# Fitting a nanobody to heat shock protein 15

This site on heat shock protein 15 from Ralstonia solanacearum mixes charged loop residues with nonpolar side chains from loops and helices. A binder, here a nanobody, has to cover the greasy surface while leaving polar groups either paired or in water. Every structure and binding effect described here is a computational prediction, not a measurement.

Target sequence: MKVSTDADGRVRIDKWLWAARFFKTRSQATDAVERGRVQLNDQPVRPAKDVKIGDRVRVVAHEQQWEVDVLALAEVRGPASVAQTLYAETQASRLKRAEEGERRRLYREPATQIAGRPTKRDRRRIDKLGD

Starting nanobody: QVQLQESGGGLVQAGESLRLSCAASGGTLSDYNMGWFRQAPGKEREFVASITWRGIPDYAMDFVKGRFTISRDNSKNTLYLQMNSLKPEDTAVYYCAALEKGYVARDERFYIYWGQGTQVTVSS

A model of the two together, with the target as the first chain:
Amino acid sequence: MKVSTDADGRVRIDKWLWAARFFKTRSQATDAVERGRVQLNDQPVRPAKDVKIGDRVRVVAHEQQWEVDVLALAEVRGPASVAQTLYAETQASRLKRAEEGERRRLYREPATQIAGRPTKRDRRRIDKLGD
Amino acid sequence: QVQLQESGGGLVQAGESLRLSCAASGGTLSDYNMGWFRQAPGKEREFVASITWRGIPDYAMDFVKGRFTISRDNSKNTLYLQMNSLKPEDTAVYYCAALEKGYVARDERFYIYWGQGTQVTVSS
Repeated sequence: MKVSTDADGRVRIDKWLWAARFFKTRSQATDAVERGRVQLNDQPVRPAKDVKIGDRVRVVAHEQQWEVDVLALAEVRGPASVAQTLYAETQASRLKRAEEGERRRLYREPATQIAGRPTKRDRRRIDKLGD
Repeated sequence: QVQLQESGGGLVQAGESLRLSCAASGGTLSDYNMGWFRQAPGKEREFVASITWRGIPDYAMDFVKGRFTISRDNSKNTLYLQMNSLKPEDTAVYYCAALEKGYVARDERFYIYWGQGTQVTVSS
């Protein structure tokens, strides 16, 4: 029974996460919420919790932590350009993700500096594992 | 192709009420979520209220504070805004607009069809 979407015109957090393209499927979004990878206004939530415009969502997706403010609600999954308009990432979140990306590059670089230049085949193997 | 036409604007005294209408042609309002926006002289257009195809409203909190009621009558293909206890600050051009069913938004950039607007002037 879909109570929140039909009765109140509100959208469940798991459906919103799917519509915003943090997850490819509804089931993946629901699973992420159940496994505690999602917070709404600094609280863990159940998948059926309604999201409102102005809420703050923290979500672990694509091996990254995101913190976003909800700008719009969606019951459908549109193209990526529309999905990106549903939220605004906080400055703190953008800075933290950039910092993590820089840290990952630094850890990969020390191995190549110590051993000299790796062969073409060695470089492909390292890059594949780092992906 | 949906065309929207506002009516019901005019000059009123502070404290009075006014009901705006927005008639649709070339499409069916029940296929859309609908909204009202307004633009006062020298200001940017701002969200007033929206209503889903199922009749669920969303209001701008700051200036509507229980004075305005959005409604729709799908049998007449018409959207309404009832404005009570009008203040001079409510003086603006009021626009109706249509939004795809699957979205609820206050940002005007989500709205795909727009009326031409109707002037509301509230004298002190």

Numbering is sequential along each chain, with no antibody scheme. At the start, the binder's CDR3 lies along target residues A72 to V76 and reaches I53, V82, T85 and L86, while CDR2 meets target D8. Each trial modifies the reference, meaning the best design so far.

## Trial 1: R54L

Relative to the starting reference, predicted binding deteriorates with R54L. In CDR2, arginine only grazes target A7, whereas leucine rests against A7 and D8. More contact need not help: a greasy group may shield the aspartate from water without offering a polar partner. R54 stays.

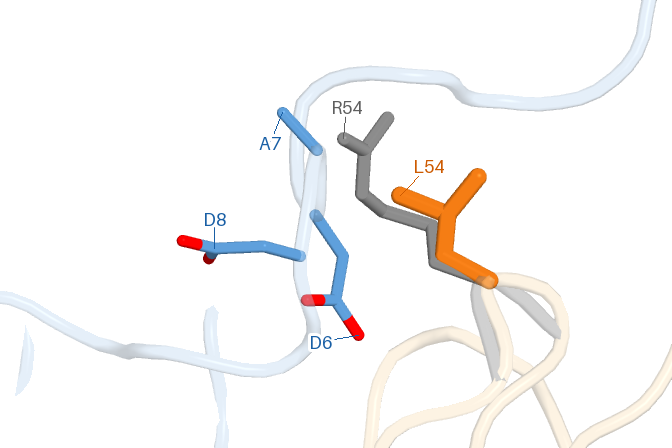
R54L near target D6, A7 and D8, with the old binder laid onto the new pose (old side chain gray, new orange, target residues blue). Throughout, dashed lines are the polar contacts of just the one model drawn; the text counts only contacts that most of the models share.

## Trial 2: Y103F

With Y103F, the modelled association seems to deteriorate sharply. This CDR3 tyrosine sits against target A74, V76, V82 and L86, but the phenylalanine variant cannot be placed reliably. Only the hydroxyl is removed, which suggests it matters, though the contacts do not show why. Y103 stays.

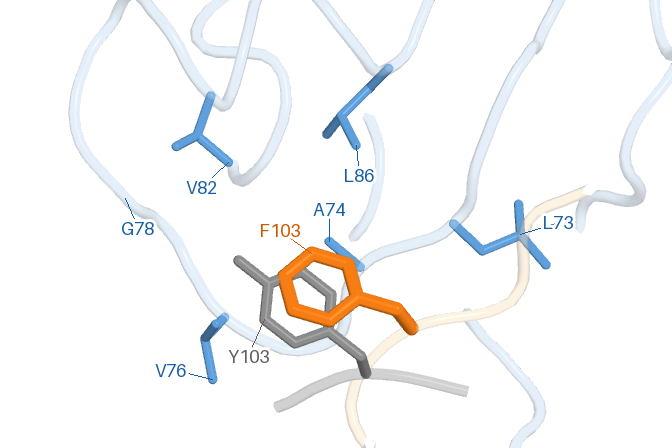
Y103F among target A74, V76, V82 and L86.

## Trial 3: I56L

I56L renders the binder stickier toward the target in the prediction. Isoleucine at this CDR2 position touches target D8, and leucine reaches G9 as well. The two side chains are isomers, so moving the branch probably improves the fit to the loop. L56 enters the reference.

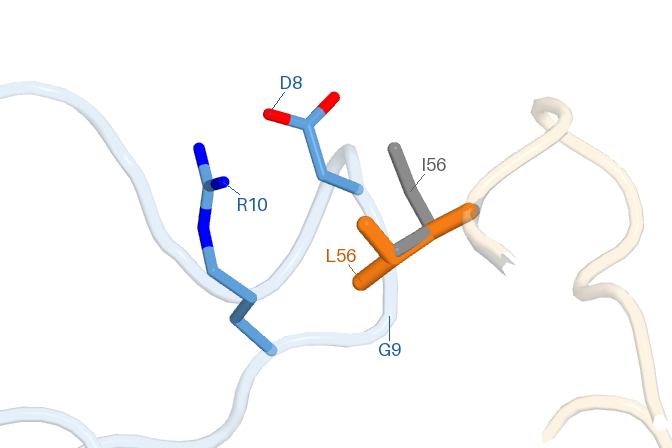
I56L beside target D8, G9 and R10, with the old binder laid onto the new pose.

## Trial 4: E100Y

The E100Y variant is computed as likely looser than the reference. Neither side chain at this CDR3 position keeps a lasting contact with the target, so the contacts leave the loss unexplained. E100 stays.

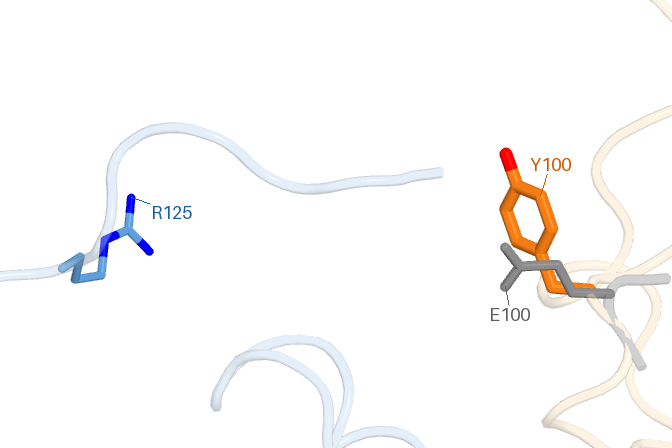
E100Y with target R125.

## Trial 5: G102S

Under G102S, predicted affinity hardly moves. Both residues at this CDR3 position form a backbone-to-backbone hydrogen bond with target E75. Serine also touches target V76, but binder Y103 loses its contact there, so the effects may cancel. The reference keeps glycine.

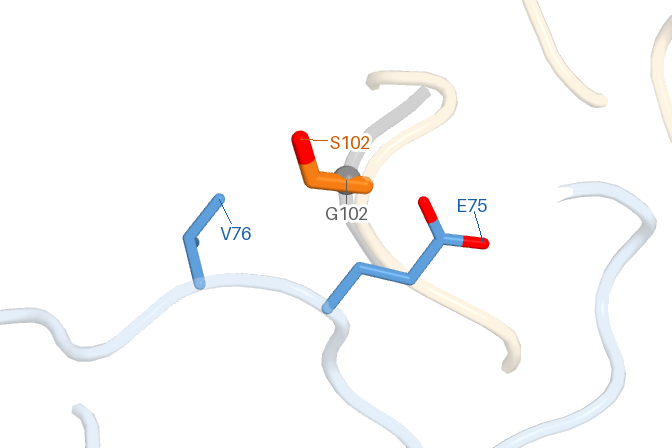
G102S beside target E75 and V76.

## Trial 6: K101R+A105V

K101R+A105V, compared with the reference, is predicted to reduce affinity greatly. In CDR3, K101 only brushes target E75, and A105 brushes target I53 and A72. The variant has no dependable pose. Extra bulk may crowd the loop, but neither change can be blamed alone. Both are dropped.

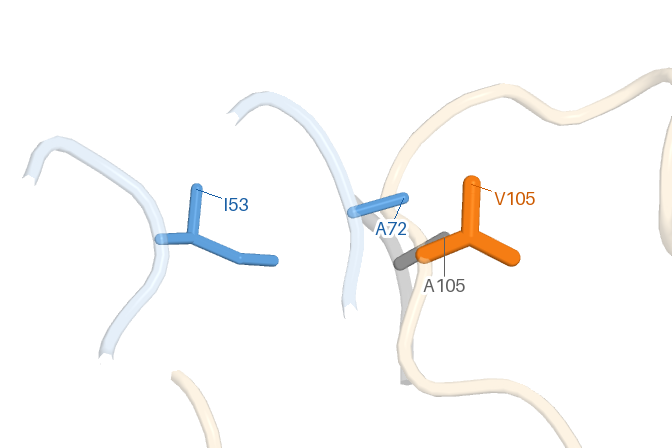
A105V near target I53 and A72.

## Trial 7: L56M+Y103R

For L56M+Y103R, predicted binding deteriorates severely. In the reference, binder L56 meets target D8 and G9, and Y103 covers the nonpolar patch around target V82. The variant's placement is uncertain. A charge on that patch is a plausible cost, although methionine may contribute. Neither change is kept.

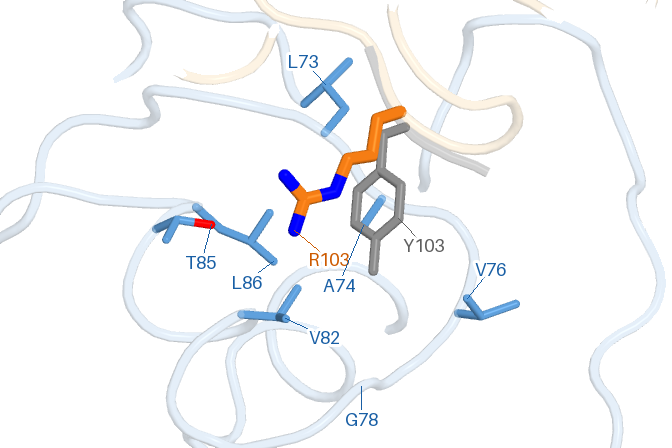
Y103R among target A74, V76, V82 and L86.

## Trial 8: Y111K

With Y111K, the computed association seems to weaken. Neither residue at this CDR3 position touches the target consistently, yet the binder adopts a different pose. The tyrosine may act indirectly by supporting the loop's shape, and it stays.

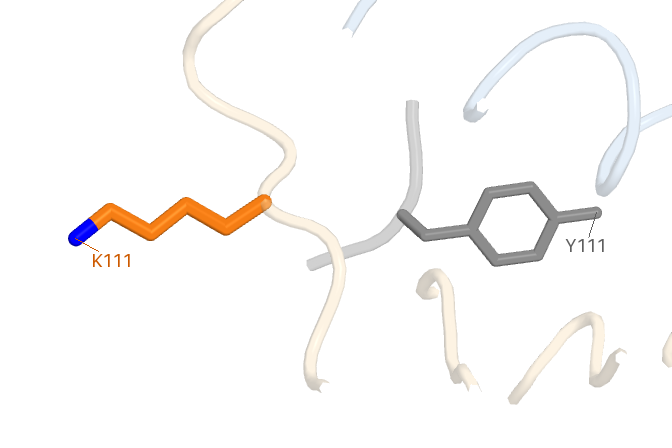
Y111K with the old binder laid onto the new pose and no target residue close enough to draw.

## Trial 9: D58N+I112F

D58N+I112F makes the modelled binder much less sticky. D58 in CDR2 lightly touches target I53, while I112 in CDR3 has no regular partner on the target. No reliable pose emerges for the variant, and such sparse contacts explain neither the loss nor which change causes it. Both are dropped.

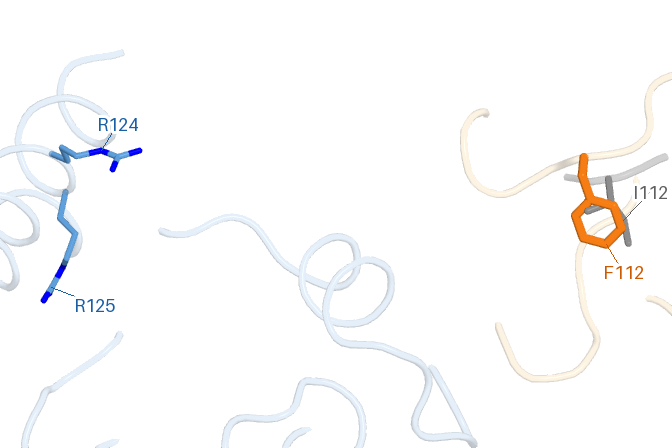
I112F with target R124 and R125.

## Trial 10: E100Q+F110L

E100Q+F110L is expected to bind more loosely than the reference. Binder position 100 still lacks a lasting contact. Further along CDR3, F110 lies against target A72 and T85, whereas leucine only skims A72, V82, T85 and L86, and the pose shifts. Losing the broad ring may be responsible, but this pair does not isolate it. The reference stands.

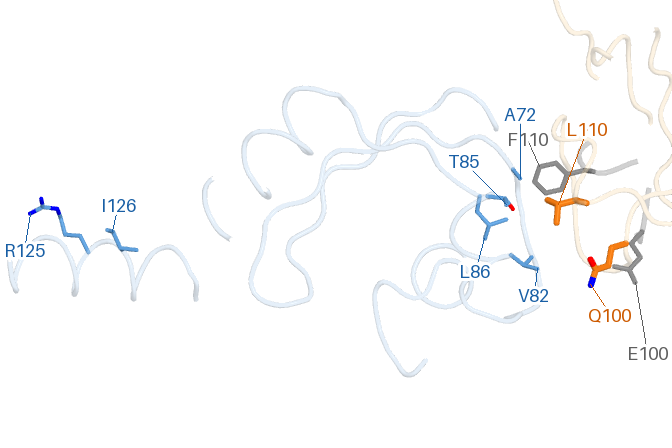
E100Q+F110L with target A72, V82, T85, L86, R125 and I126.

## Trial 11: R54W

Under R54W, predicted affinity moves steeply downward. In the current reference, binder R54 leans on target D8, but with tryptophan the binder finds no trustworthy placement. As with leucine, nonpolar bulk appears to suit this acidic loop poorly. The change is dropped.

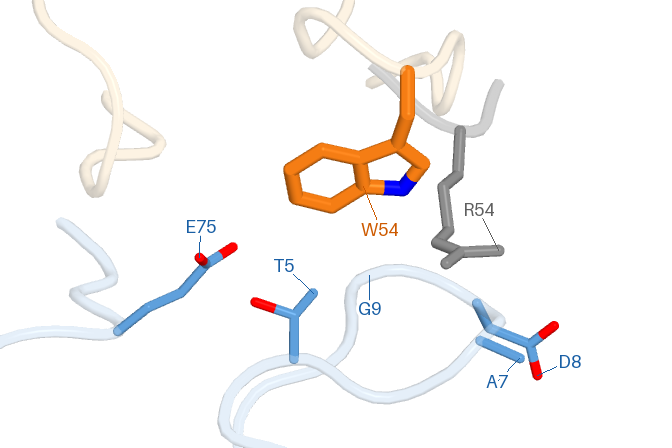
R54W near target A7, D8 and G9.

## Trial 12: T52N+G102V

T52N+G102V, compared with the reference, is predicted to enhance affinity. Position 52 in CDR2 grazes target D8 and G9 before and after. Binder V102 keeps the backbone bond to target E75 and adds contact with V76, while binder Y103 loses target V76 and L86. Nonpolar packing by valine may explain the gain, though this trial cannot divide the credit. Both changes enter the reference.

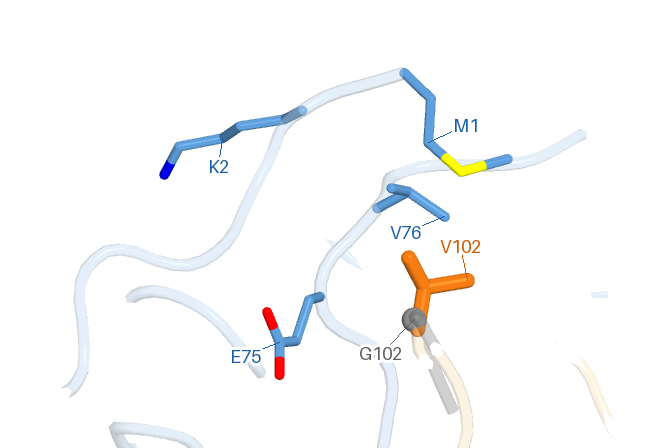
G102V with target M1, K2, E75 and V76.

## Trial 13: R54S

With R54S, predicted binding improves on the reference. Binder R54 now hydrogen-bonds to the backbone of target A7. Serine bonds to the backbone of D8 instead, and still rests against that residue. Binder N52 gains its own bond to the D8 backbone, and binder W53 settles against A7 and D8. A small polar residue seems to let CDR2 fit more closely. S54 is carried forward.

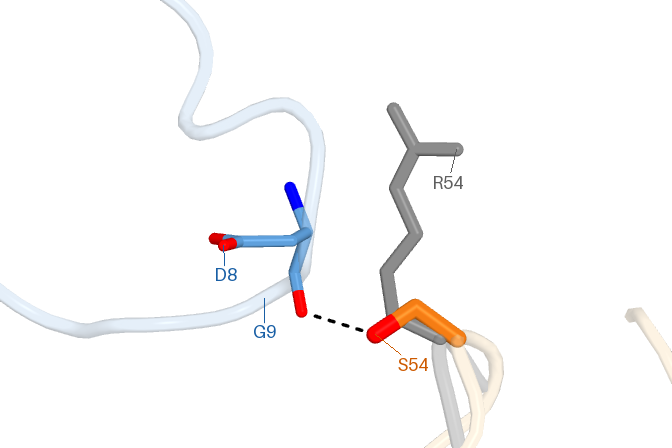
R54S beside target D8 and G9, with the old binder laid onto the new pose.

## Trial 14: V102G

With V102G, the modelled association seems to deteriorate greatly. Glycine keeps the backbone bond to target E75 but loses valine's packing against E75 and V76. In CDR2, N52 loses its bond to target D8, and W53 loses contact with D8 and G9. Gains by binder L56 on target G9 and binder Y103 on target L86 do not compensate. This reversal isolates valine's value in the present design, where it may both pack and stiffen the loop. V102 stays.

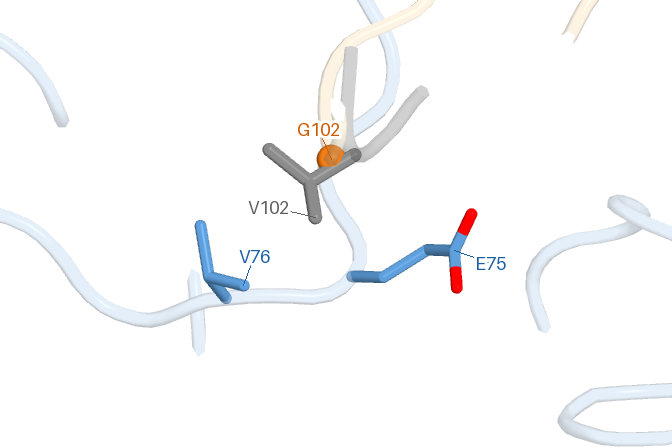
V102G beside target E75 and V76.

## Trial 15: R109K

R109K leaves the binder about as sticky as before in the prediction. This CDR3 arginine just reaches target L129, and lysine makes no persistent contact. Keeping the charge at a peripheral position probably disturbs little. The reference retains R109.

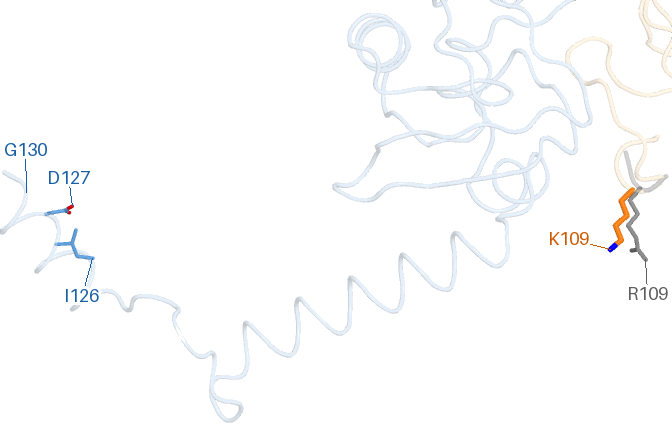
R109K with target I126, D127 and G130.

## Trial 16: Y103V

The Y103V variant is computed as likely far looser than the reference. Binder Y103 lies against target A74 and V82, whereas valine only brushes L73. Valine seems too short for the patch and, like phenylalanine, lacks the hydroxyl. Y103 stays.

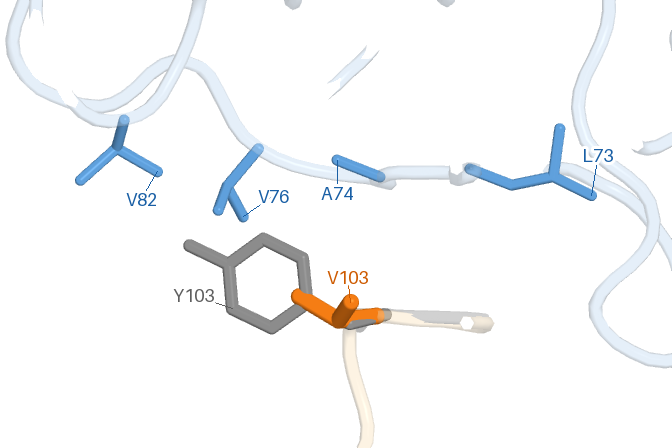
Y103V among target L73, A74, V76 and V82.

## Trial 17: A105P

Under A105P, predicted affinity falls sharply. Binder A105 makes only glancing contact with target I53 and A72, and the proline variant has no convincing pose. Proline restricts the backbone and removes an amide hydrogen, which could distort CDR3 next to V104 and its backbone bond to target L73. A105 stays.

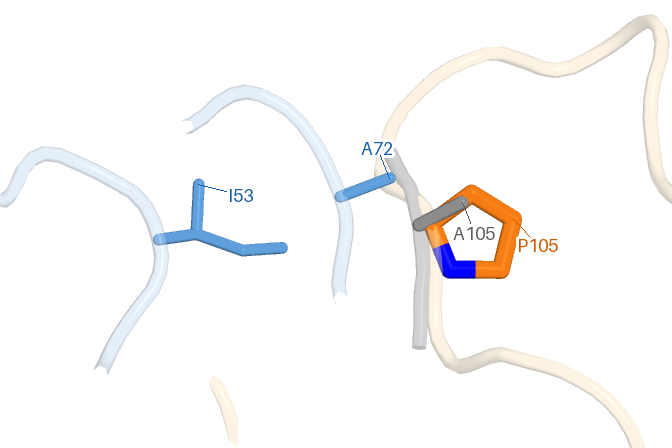
A105P near target I53 and A72, with the variant laid onto the earlier design's pose.

## What this target wants from a binder

The best design is T52N+R54S+I56L+G102V, reached in trial 13. It is predicted to bind far better than the start, and its interface is modelled with confidence.

Final nanobody: QVQLQESGGGLVQAGESLRLSCAASGGTLSDYNMGWFRQAPGKEREFVASINWSGLPDYAMDFVKGRFTISRDNSKNTLYLQMNSLKPEDTAVYYCAALEKVYVARDERFYIYWGQGTQVTVSS

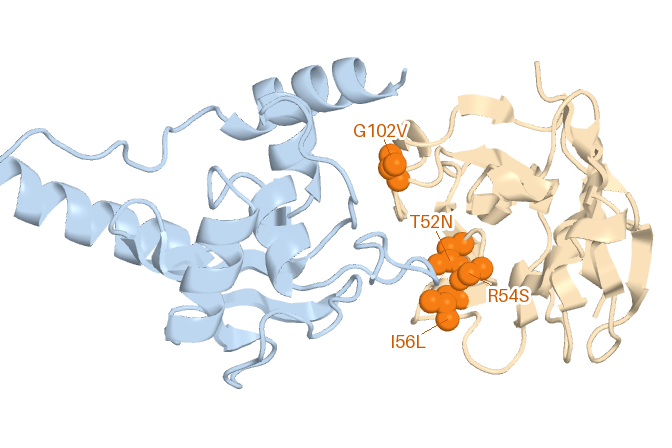
The whole final complex, with the target pale blue, the binder pale orange and side chains that differ from the start as orange spheres.

The predictions favor a CDR3 that pairs backbone with backbone, binder V102 to target E75 and binder V104 to target L73, with nonpolar packing around those bonds. Position 102 favors valine against target V76. Position 103 favors tyrosine against target A74 and V82, where even phenylalanine falls far short. Binder F110 covers target A72, T85 and L129 and may need its ring. Binder R106 rests on target I53, though no alternative is tested.

In CDR2, the predictions favor compact polar residues, S54 and possibly N52, bonding to the backbone of target D8. Beside them, binder W53 covers target A7 to G9, and position 56 prefers leucine, which ends up against target R10.

The predictions argue against nonpolar bulk at binder position 54, a return to glycine at 102, replacing Y103, and proline at 105. They also advise care away from direct contacts, since E100Y and Y111K each weaken computed binding.